# Reading a nanobody interface with a DUF4369 domain-containing protein

Target, a DUF4369 domain-containing protein: MKKSIIAFTVLALLASCSKKESAADNLHLTGNIKGLKTGTLYIQRIVDTSLVAIDSVKIDGNAAFERDIKLESPEMLYLFLDRGVTNSLDNNILFFAEPGNINIDTNLDNFISSAKITGSKNQELFEEYKKVNSRFIDENLSMVEARFKAIKRQDQKAIDSIDAKQQSNIKRKYLYATNFAINNKDHEVSPYIALAEIYDINIKFLDTIQKSMTPKVAQSLYGKKLTKYVADIKKEEQKTPAAAE

Starting nanobody (VHH): QLQLQESGPGLVKPSETLSLTCTVSGGSVSRLLYKWGWIRQPPGKGLEWIGHINSLGYANYNPSLENRVTISVDTSKNQFSLKLSSVTAADTAVYYCARLYRKSDGNPGAYLDYRGQGTLVTVSS

Structure prediction before any mutation:
Amino acid sequence: MKKSIIAFTVLALLASCSKKESAADNLHLTGNIKGLKTGTLYIQRIVDTSLVAIDSVKIDGNAAFERDIKLESPEMLYLFLDRGVTNSLDNNILFFAEPGNINIDTNLDNFISSAKITGSKNQELFEEYKKVNSRFIDENLSMVEARFKAIKRQDQKAIDSIDAKQQSNIKRKYLYATNFAINNKDHEVSPYIALAEIYDINIKFLDTIQKSMTPKVAQSLYGKKLTKYVADIKKEEQKTPAAAE
Amino acid sequence: QLQLQESGPGLVKPSETLSLTCTVSGGSVSRLLYKWGWIRQPPGKGLEWIGHINSLGYANYNPSLENRVTISVDTSKNQFSLKLSSVTAADTAVYYCARLYRKSDGNPGAYLDYRGQGTLVTVSS
């Protein structure tokens, strides 16, 4: 009787260990798409230059969804809603995935613009970046409009002045992105911004960002990509300086 | 030596998707020093940037178009492409594909160093 109880206890402990192994997923993704009755949600990543689905959720009457995902590293992912009538890239919400609990709430009518993403520090920082970055974009759009009007009235002095302001605006935008990456060197959003927003800045700035990364960030997906990119650019510039011109 | 050639339908119906391809010869779309872009010129108007893509697959779009535009790269065919959804008559223009690079002097921003001859796309029923 006592030996049988011990054997049962040991079996229960082994069952617990196998369940821990099956929970290798490290991201719990939840959300709600208000107004969605049927459709398929795809969770996608970029592989080379293509979006590749890594998971999907069928929606059948319940607009709430839940998935457990294994991340090798913090990574920008795409939540795509397939309703059968739109291009796949028109219905993509970008979210900076990281291990933990992430929630995405939105509605069908304003899928992208109403999206609220919580539970990712990298996403929070990326949203801070976008707020400031949008001011440079808005400034440039105002100058494009002013330039068009100046062309119509044949005002070359105004055209030249606007062109100088656009150059200054682009420079400030790139330096803002550089400073943001340096100031957030302990988060994977740093090398992501370097690659996604300012990959074509002077290599000295990318080299500074790359060298500033914490060990954790340097070993991340985007940290490794930035390290390789900087090395490859330096090598390429040495081989073909005339071709670059 | 480097040449960029636009191809695609010259006529697109309203509400449909405009789709263009740029074929690159004498160079590679995978070159890390360059980005690949689209610009357009509506009749009687100035040039307008549509967007560009880097060799890592990240794209940046003109904010006025970003909800309707997709740029992609096909390295196996040495091509990059433009899709502009939900077109209207305002999207009628000459469309150019382009290569951009930055001079080594450290300034941010990009210089257009090559472009195609352009292709007229008319949006009309």

The site is largely helical. A target helix carrying Tyr229, Asp232, Glu236 and Glu237 faces the binder's CDR1, a loop carrying Tyr199 and Asp200 meets all three CDRs, and another helix presents Lys171 and Tyr174 to CDR3. Numbering is sequential along each chain and follows no antibody scheme.

Every structure and binding effect described here is computed, not measured. Each step makes a replacement in the template, meaning the best design so far, and is compared with it.

## 1. L32V

Binder Leu32, in CDR1, rests against target Tyr229 and Asp232. What happens when it is shortened to valine?

Prediction: The variant is predicted to bind far more tightly and becomes the template. Val32 keeps both contacts and adds target Ile233 and Glu236, while binder Tyr58 and Asn60 gain hydrogen bonds to target Tyr199. The smaller side chain may let CDR1 settle closer to the helix.

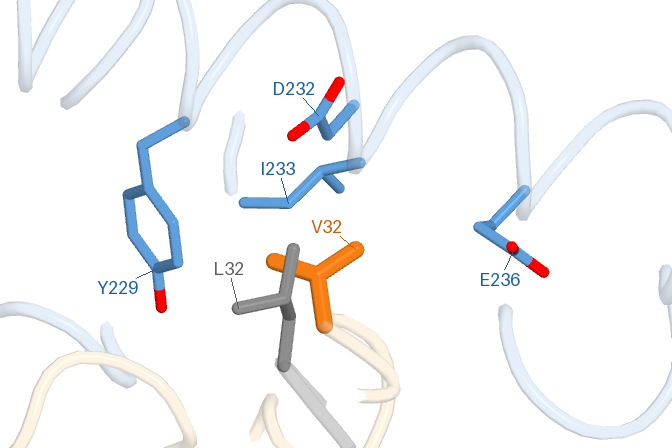
L32V, with the old side chain gray, the new one orange, and target Tyr229, Asp232, Ile233 and Glu236 blue. These views use one predicted model apiece and draw its polar contacts as dashes; only those that persist from model to model count as bonds in the text.

## 2. Y101F

In CDR3, binder Tyr101 lies against target Ala243. Does removing its hydroxyl matter?

Prediction: Predicted binding is about the same, so the template stays. Phe101 also contacts target Ala243, suggesting that the hydroxyl contributes little.

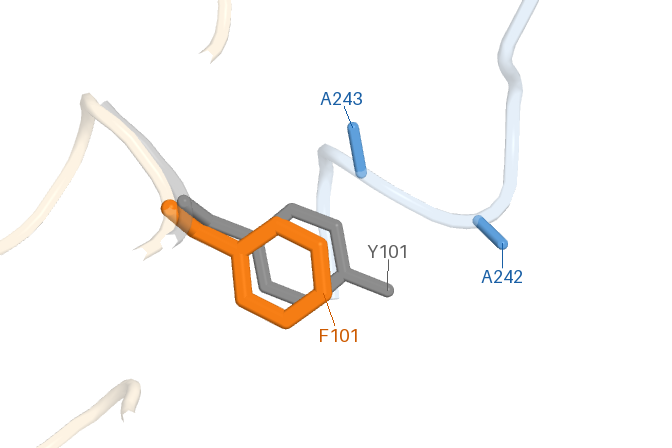
Y101F beside target Ala242 and Ala243.

## 3. A59T

Binder Ala59, in CDR2, only grazes target Tyr199. What does a larger, polar threonine do here?

Prediction: The variant is predicted to bind about as tightly and is set aside. Thr59 merely brushes target Ala196 and Tyr199, and binder Tyr58 loses its backbone hydrogen bond to the latter. The side chain seems too peripheral to matter much.

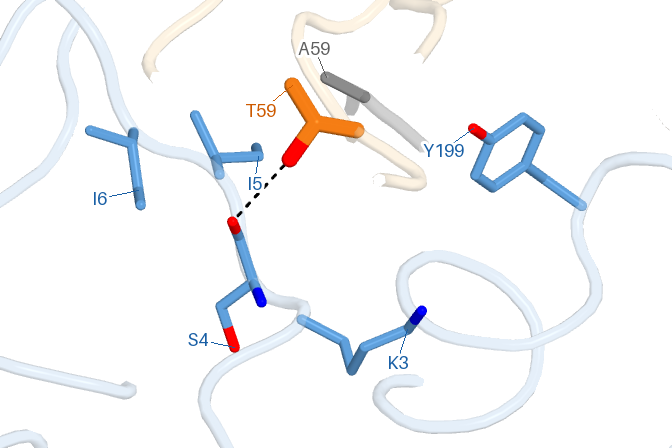
A59T with target Tyr199 and the stretch from Lys3 to Ile6.

## 4. Y58N

Binder Tyr58, in CDR2, sits against target Leu195, Ala196 and Tyr199, with a backbone hydrogen bond to the last. How does asparagine compare?

Prediction: This design is predicted to bind far more weakly, and the template keeps tyrosine. Asn58 retains the contacts with target Tyr199 and hydrogen-bonds to the Leu195 backbone, but the packing against Leu195 and Ala196 is gone. Binder His52 and Asn60 also lose hydrogen bonds to target Tyr199. A small amide probably cannot replace the ring's broad nonpolar surface.

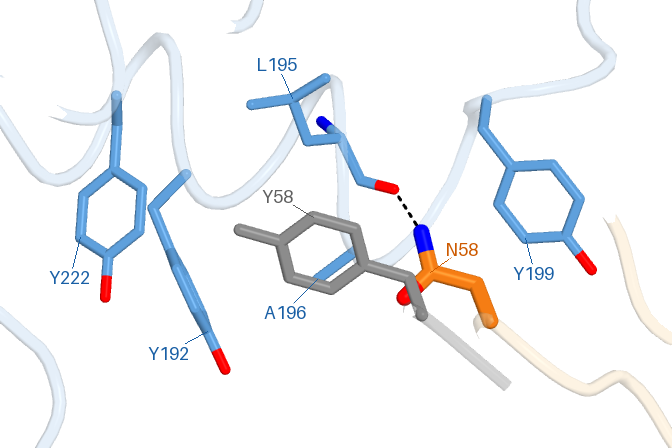
Y58N among target Tyr192, Leu195, Ala196, Tyr199 and Tyr222.

## 5. L33K

Binder Leu33, in CDR1, touches target Ile233, Glu236, Glu237 and Ala243. What follows from putting a positively charged lysine here?

Prediction: The lysine variant is predicted to bind much more weakly and is dropped. Lys33 packs against only target Glu236 and forms no salt bridge. The binder shifts, and its Lys35 loses a salt bridge to target Asp200. Despite the nearby acids, this spot appears to favor nonpolar packing over charge.

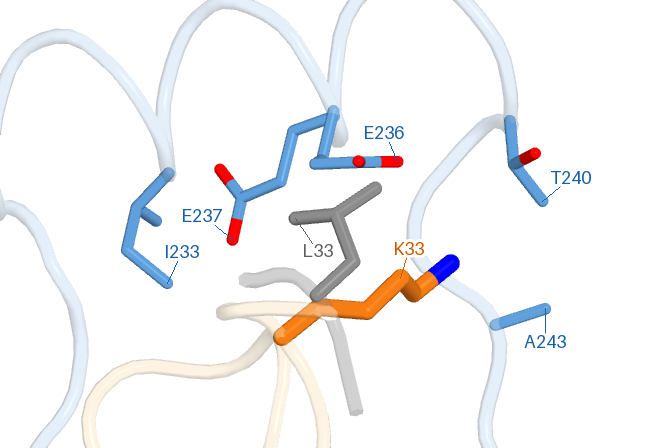
L33K with target Ile233, Glu236, Glu237, Thr240 and Ala243.

## 6. K35F

Binder Lys35, in CDR1, forms a salt bridge with target Asp200. What is the effect of exchanging its charge for an aromatic ring?

Prediction: With phenylalanine, the nanobody is predicted to bind more tightly, and it becomes the template. Phe35 lies against target Tyr199 and Asp200. The binder repositions, and its His52 gains hydrogen bonds to both, although some contacts elsewhere lapse. Closer packing around this loop plausibly outweighs the salt bridge, whose value is reduced by the cost of stripping water from the charges.

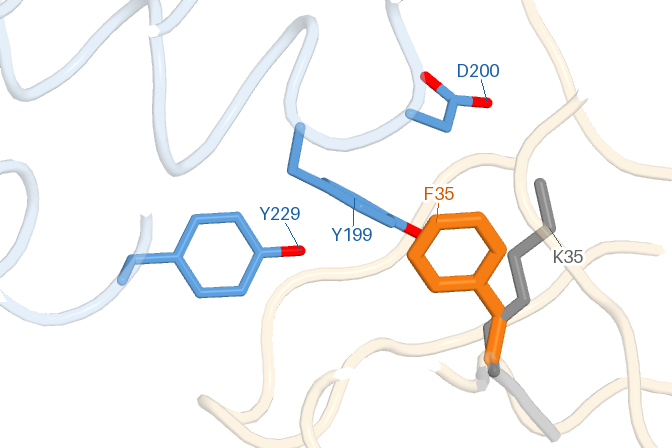
K35F beside target Tyr199, Asp200 and Tyr229.

## 7. Y101R

In the current template, binder Tyr101 makes only glancing contact with target Thr240. How does arginine fare?

Prediction: The new design is predicted to bind more tightly, so Y101R joins L32V+K35F in the template. Arg101 hydrogen-bonds to the backbone of target Thr240 and rests on Ala242, while binder Arg102 gains packing against target Asp200 and Ile201. A long, flexible donor may reach a backbone carbonyl that tyrosine is poorly placed to use.

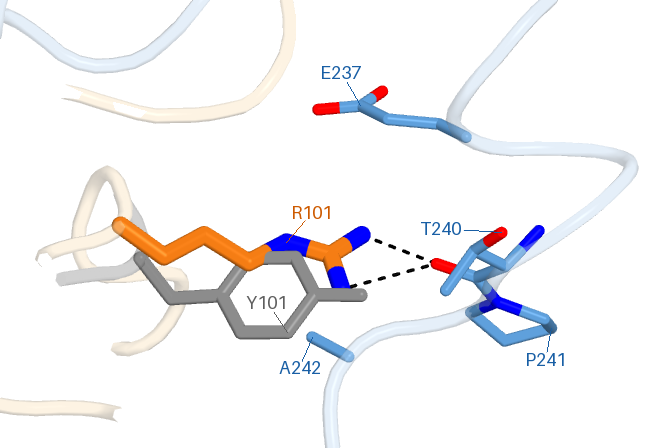
Y101R with target Glu237, Thr240, Pro241 and Ala242.

## 8. G106T

Binder Gly106, in CDR3, is just within reach of target Asn202. Does giving it a side chain change anything?

Prediction: Little changes in predicted binding, and glycine stays. Thr106 only skims target Asn202 and Lys204. Binder Ser104 and Asp105 gain backbone hydrogen bonds to target Asn202, while binder Arg102 loses its packing on target Asp200, so the effects may cancel.

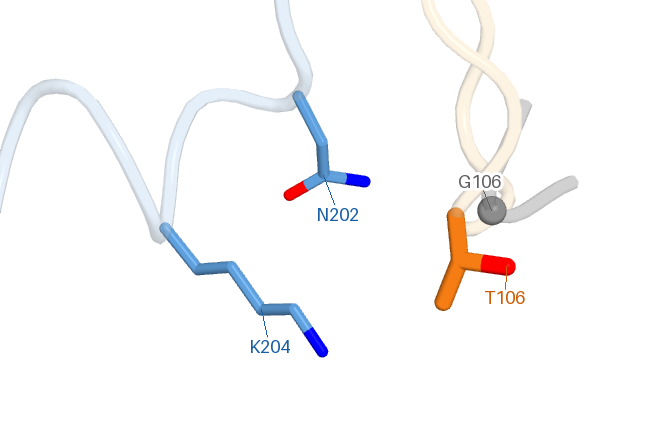
G106T near target Asn202 and Lys204.

## 9. P108Y

Binder Pro108, in CDR3, leans on target Lys171 and Tyr174. What does a bulky tyrosine do in its place?

Prediction: The variant is predicted to bind about as tightly as the template, which is retained. Tyr108 keeps both contacts and adds target Ile170 and Ile201. Elsewhere, hydrogen bonds to target Asn202 appear as others to Asp200 and Lys171 disappear, perhaps leaving no net gain.

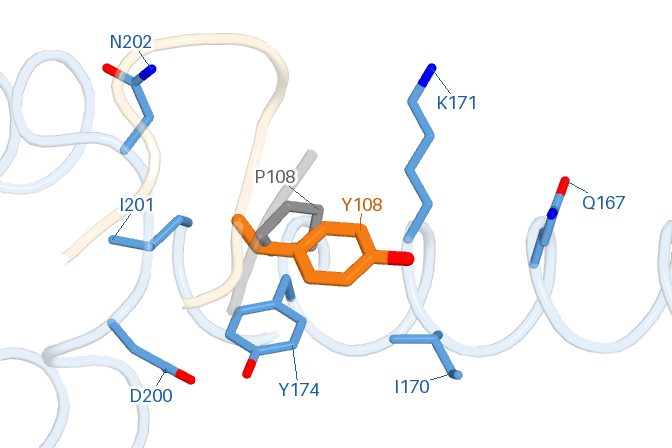
P108Y among target Ile170, Lys171, Tyr174 and Ile201.

## 10. R31L

Binder Arg31, in CDR1, makes a salt bridge with target Glu236 and a hydrogen bond to Thr240. What happens with nonpolar leucine?

Prediction: Expected binding is essentially unchanged, and so is the template. Leu31 gives up both polar links and packs against target Glu236, to which binder Val32 and Leu33 gain backbone hydrogen bonds. Either these compensate, or the arginine's links are worth little.

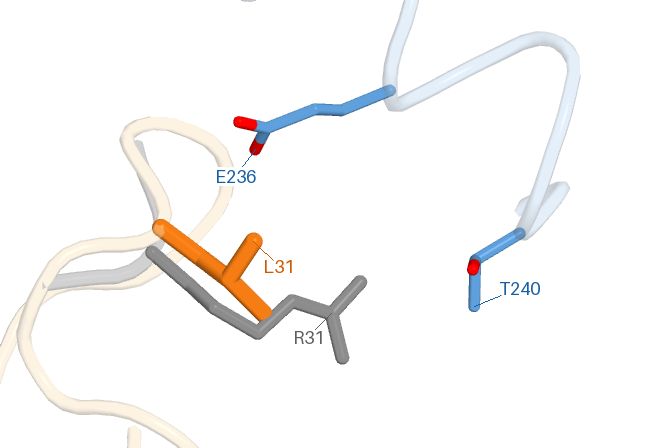
R31L beside target Glu236 and Thr240.

## 11. N107D

Binder Asn107, in CDR3, hydrogen-bonds to target Lys171. How does the similarly shaped but negative aspartate compare?

Prediction: The two designs are predicted to bind about equally, so asparagine remains. Asp107 does form a salt bridge with target Lys171, but the greater cost of desolvating a charge may offset the attraction.

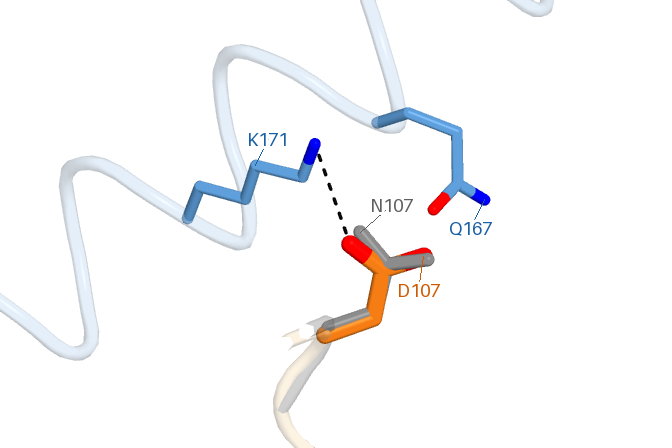
N107D with target Gln167 and Lys171.

## 12. P108I

The template's Pro108 contacts target Lys171 and Tyr174. What if branched isoleucine replaces its ring?

Prediction: Modelled binding stays level, and the replacement is not kept. Ile108 touches the same target residues, while binder Asn107 loses its hydrogen bond to target Lys171. Proline's rigidity appears dispensable here.

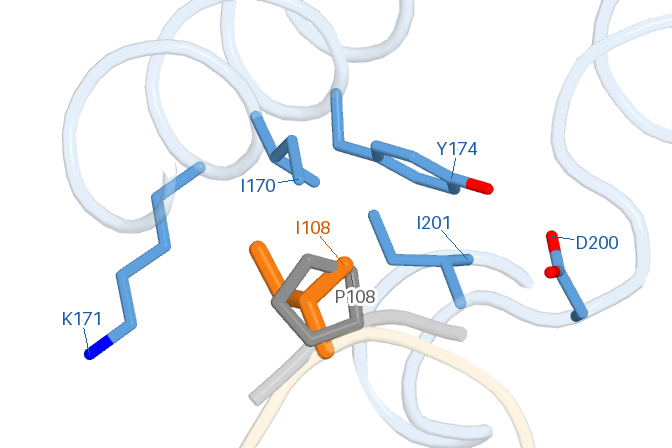
P108I with target Ile170, Lys171, Tyr174, Asp200 and Ile201.

## 13. P108H

Binder Pro108 offers target Lys171 and Tyr174 a nonpolar surface. What does the polar ring of histidine do?

Prediction: This variant is also predicted to bind about as tightly, leaving the template as it is. His108 contacts target Ile170, Tyr174 and Ile201, while binder Arg102 trades packing on target Asp200, Ile201 and Asn202 for Ile233. Together with tyrosine and isoleucine, this suggests a tolerant position.

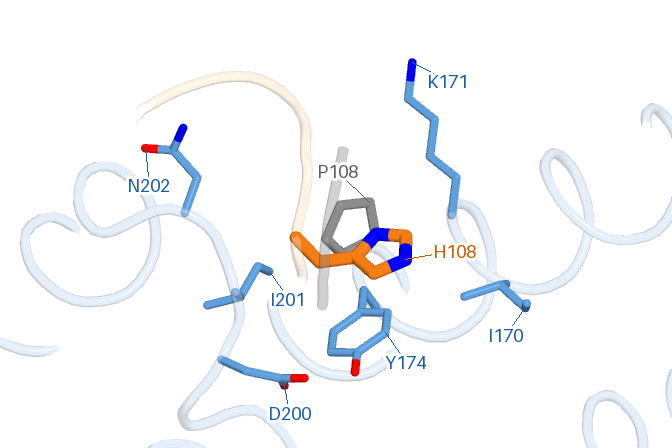
P108H among target Ile170, Lys171, Tyr174 and Ile201.

## 14. R31I

Binder Arg31 still links to target Glu236 and Thr240. What is the result of isoleucine here?

Prediction: No appreciable change in binding is predicted, and arginine stays. Ile31 scarcely reaches target Glu236, and no compensating contacts appear. Read alongside R31L, this suggests that the arginine's polar links add little.

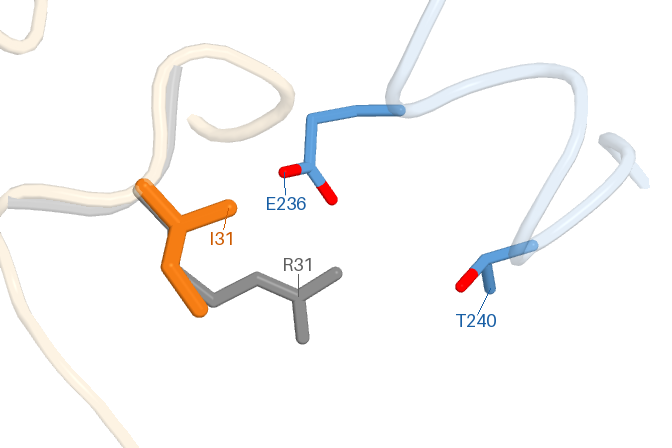
R31I near target Glu236 and Thr240.

## The resulting design

The best design overall is L32V+K35F+Y101R, which is predicted to bind far more tightly than the start and has a confidently modelled interface.

Final sequence: QLQLQESGPGLVKPSETLSLTCTVSGGSVSRVLYFWGWIRQPPGKGLEWIGHINSLGYANYNPSLENRVTISVDTSKNQFSLKLSSVTAADTAVYYCARLRRKSDGNPGAYLDYRGQGTLVTVSS

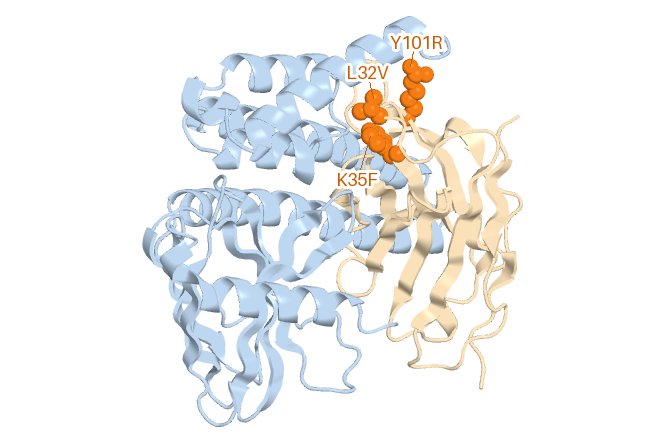
The whole final complex, with the target pale blue, the binder pale orange and the side chains of L32V+K35F+Y101R as orange spheres.

## What this target wants

Along the target helix from Tyr229 to Glu237, the predictions favor nonpolar side chains: compact valine at binder position 32 and leucine at 33. Around target Leu195, Ala196, Tyr199 and Asp200, they favor aromatic rings at binder positions 35 and 58, accompanied by hydrogen bonds from binder His52, Asn54, Asn60 and Arg102, which are not varied here. At binder position 101 they favor arginine, a long donor that reaches the backbone of target Thr240.

The replacements to avoid, by these predictions, are lysine at binder position 33, despite its acidic neighbors on the target, and a small polar residue such as asparagine at 58. Binder positions 31, 59, 106, 107 and 108 tolerate the replacements tried, and extra contacts or a new salt bridge there bring no predicted gain in binding.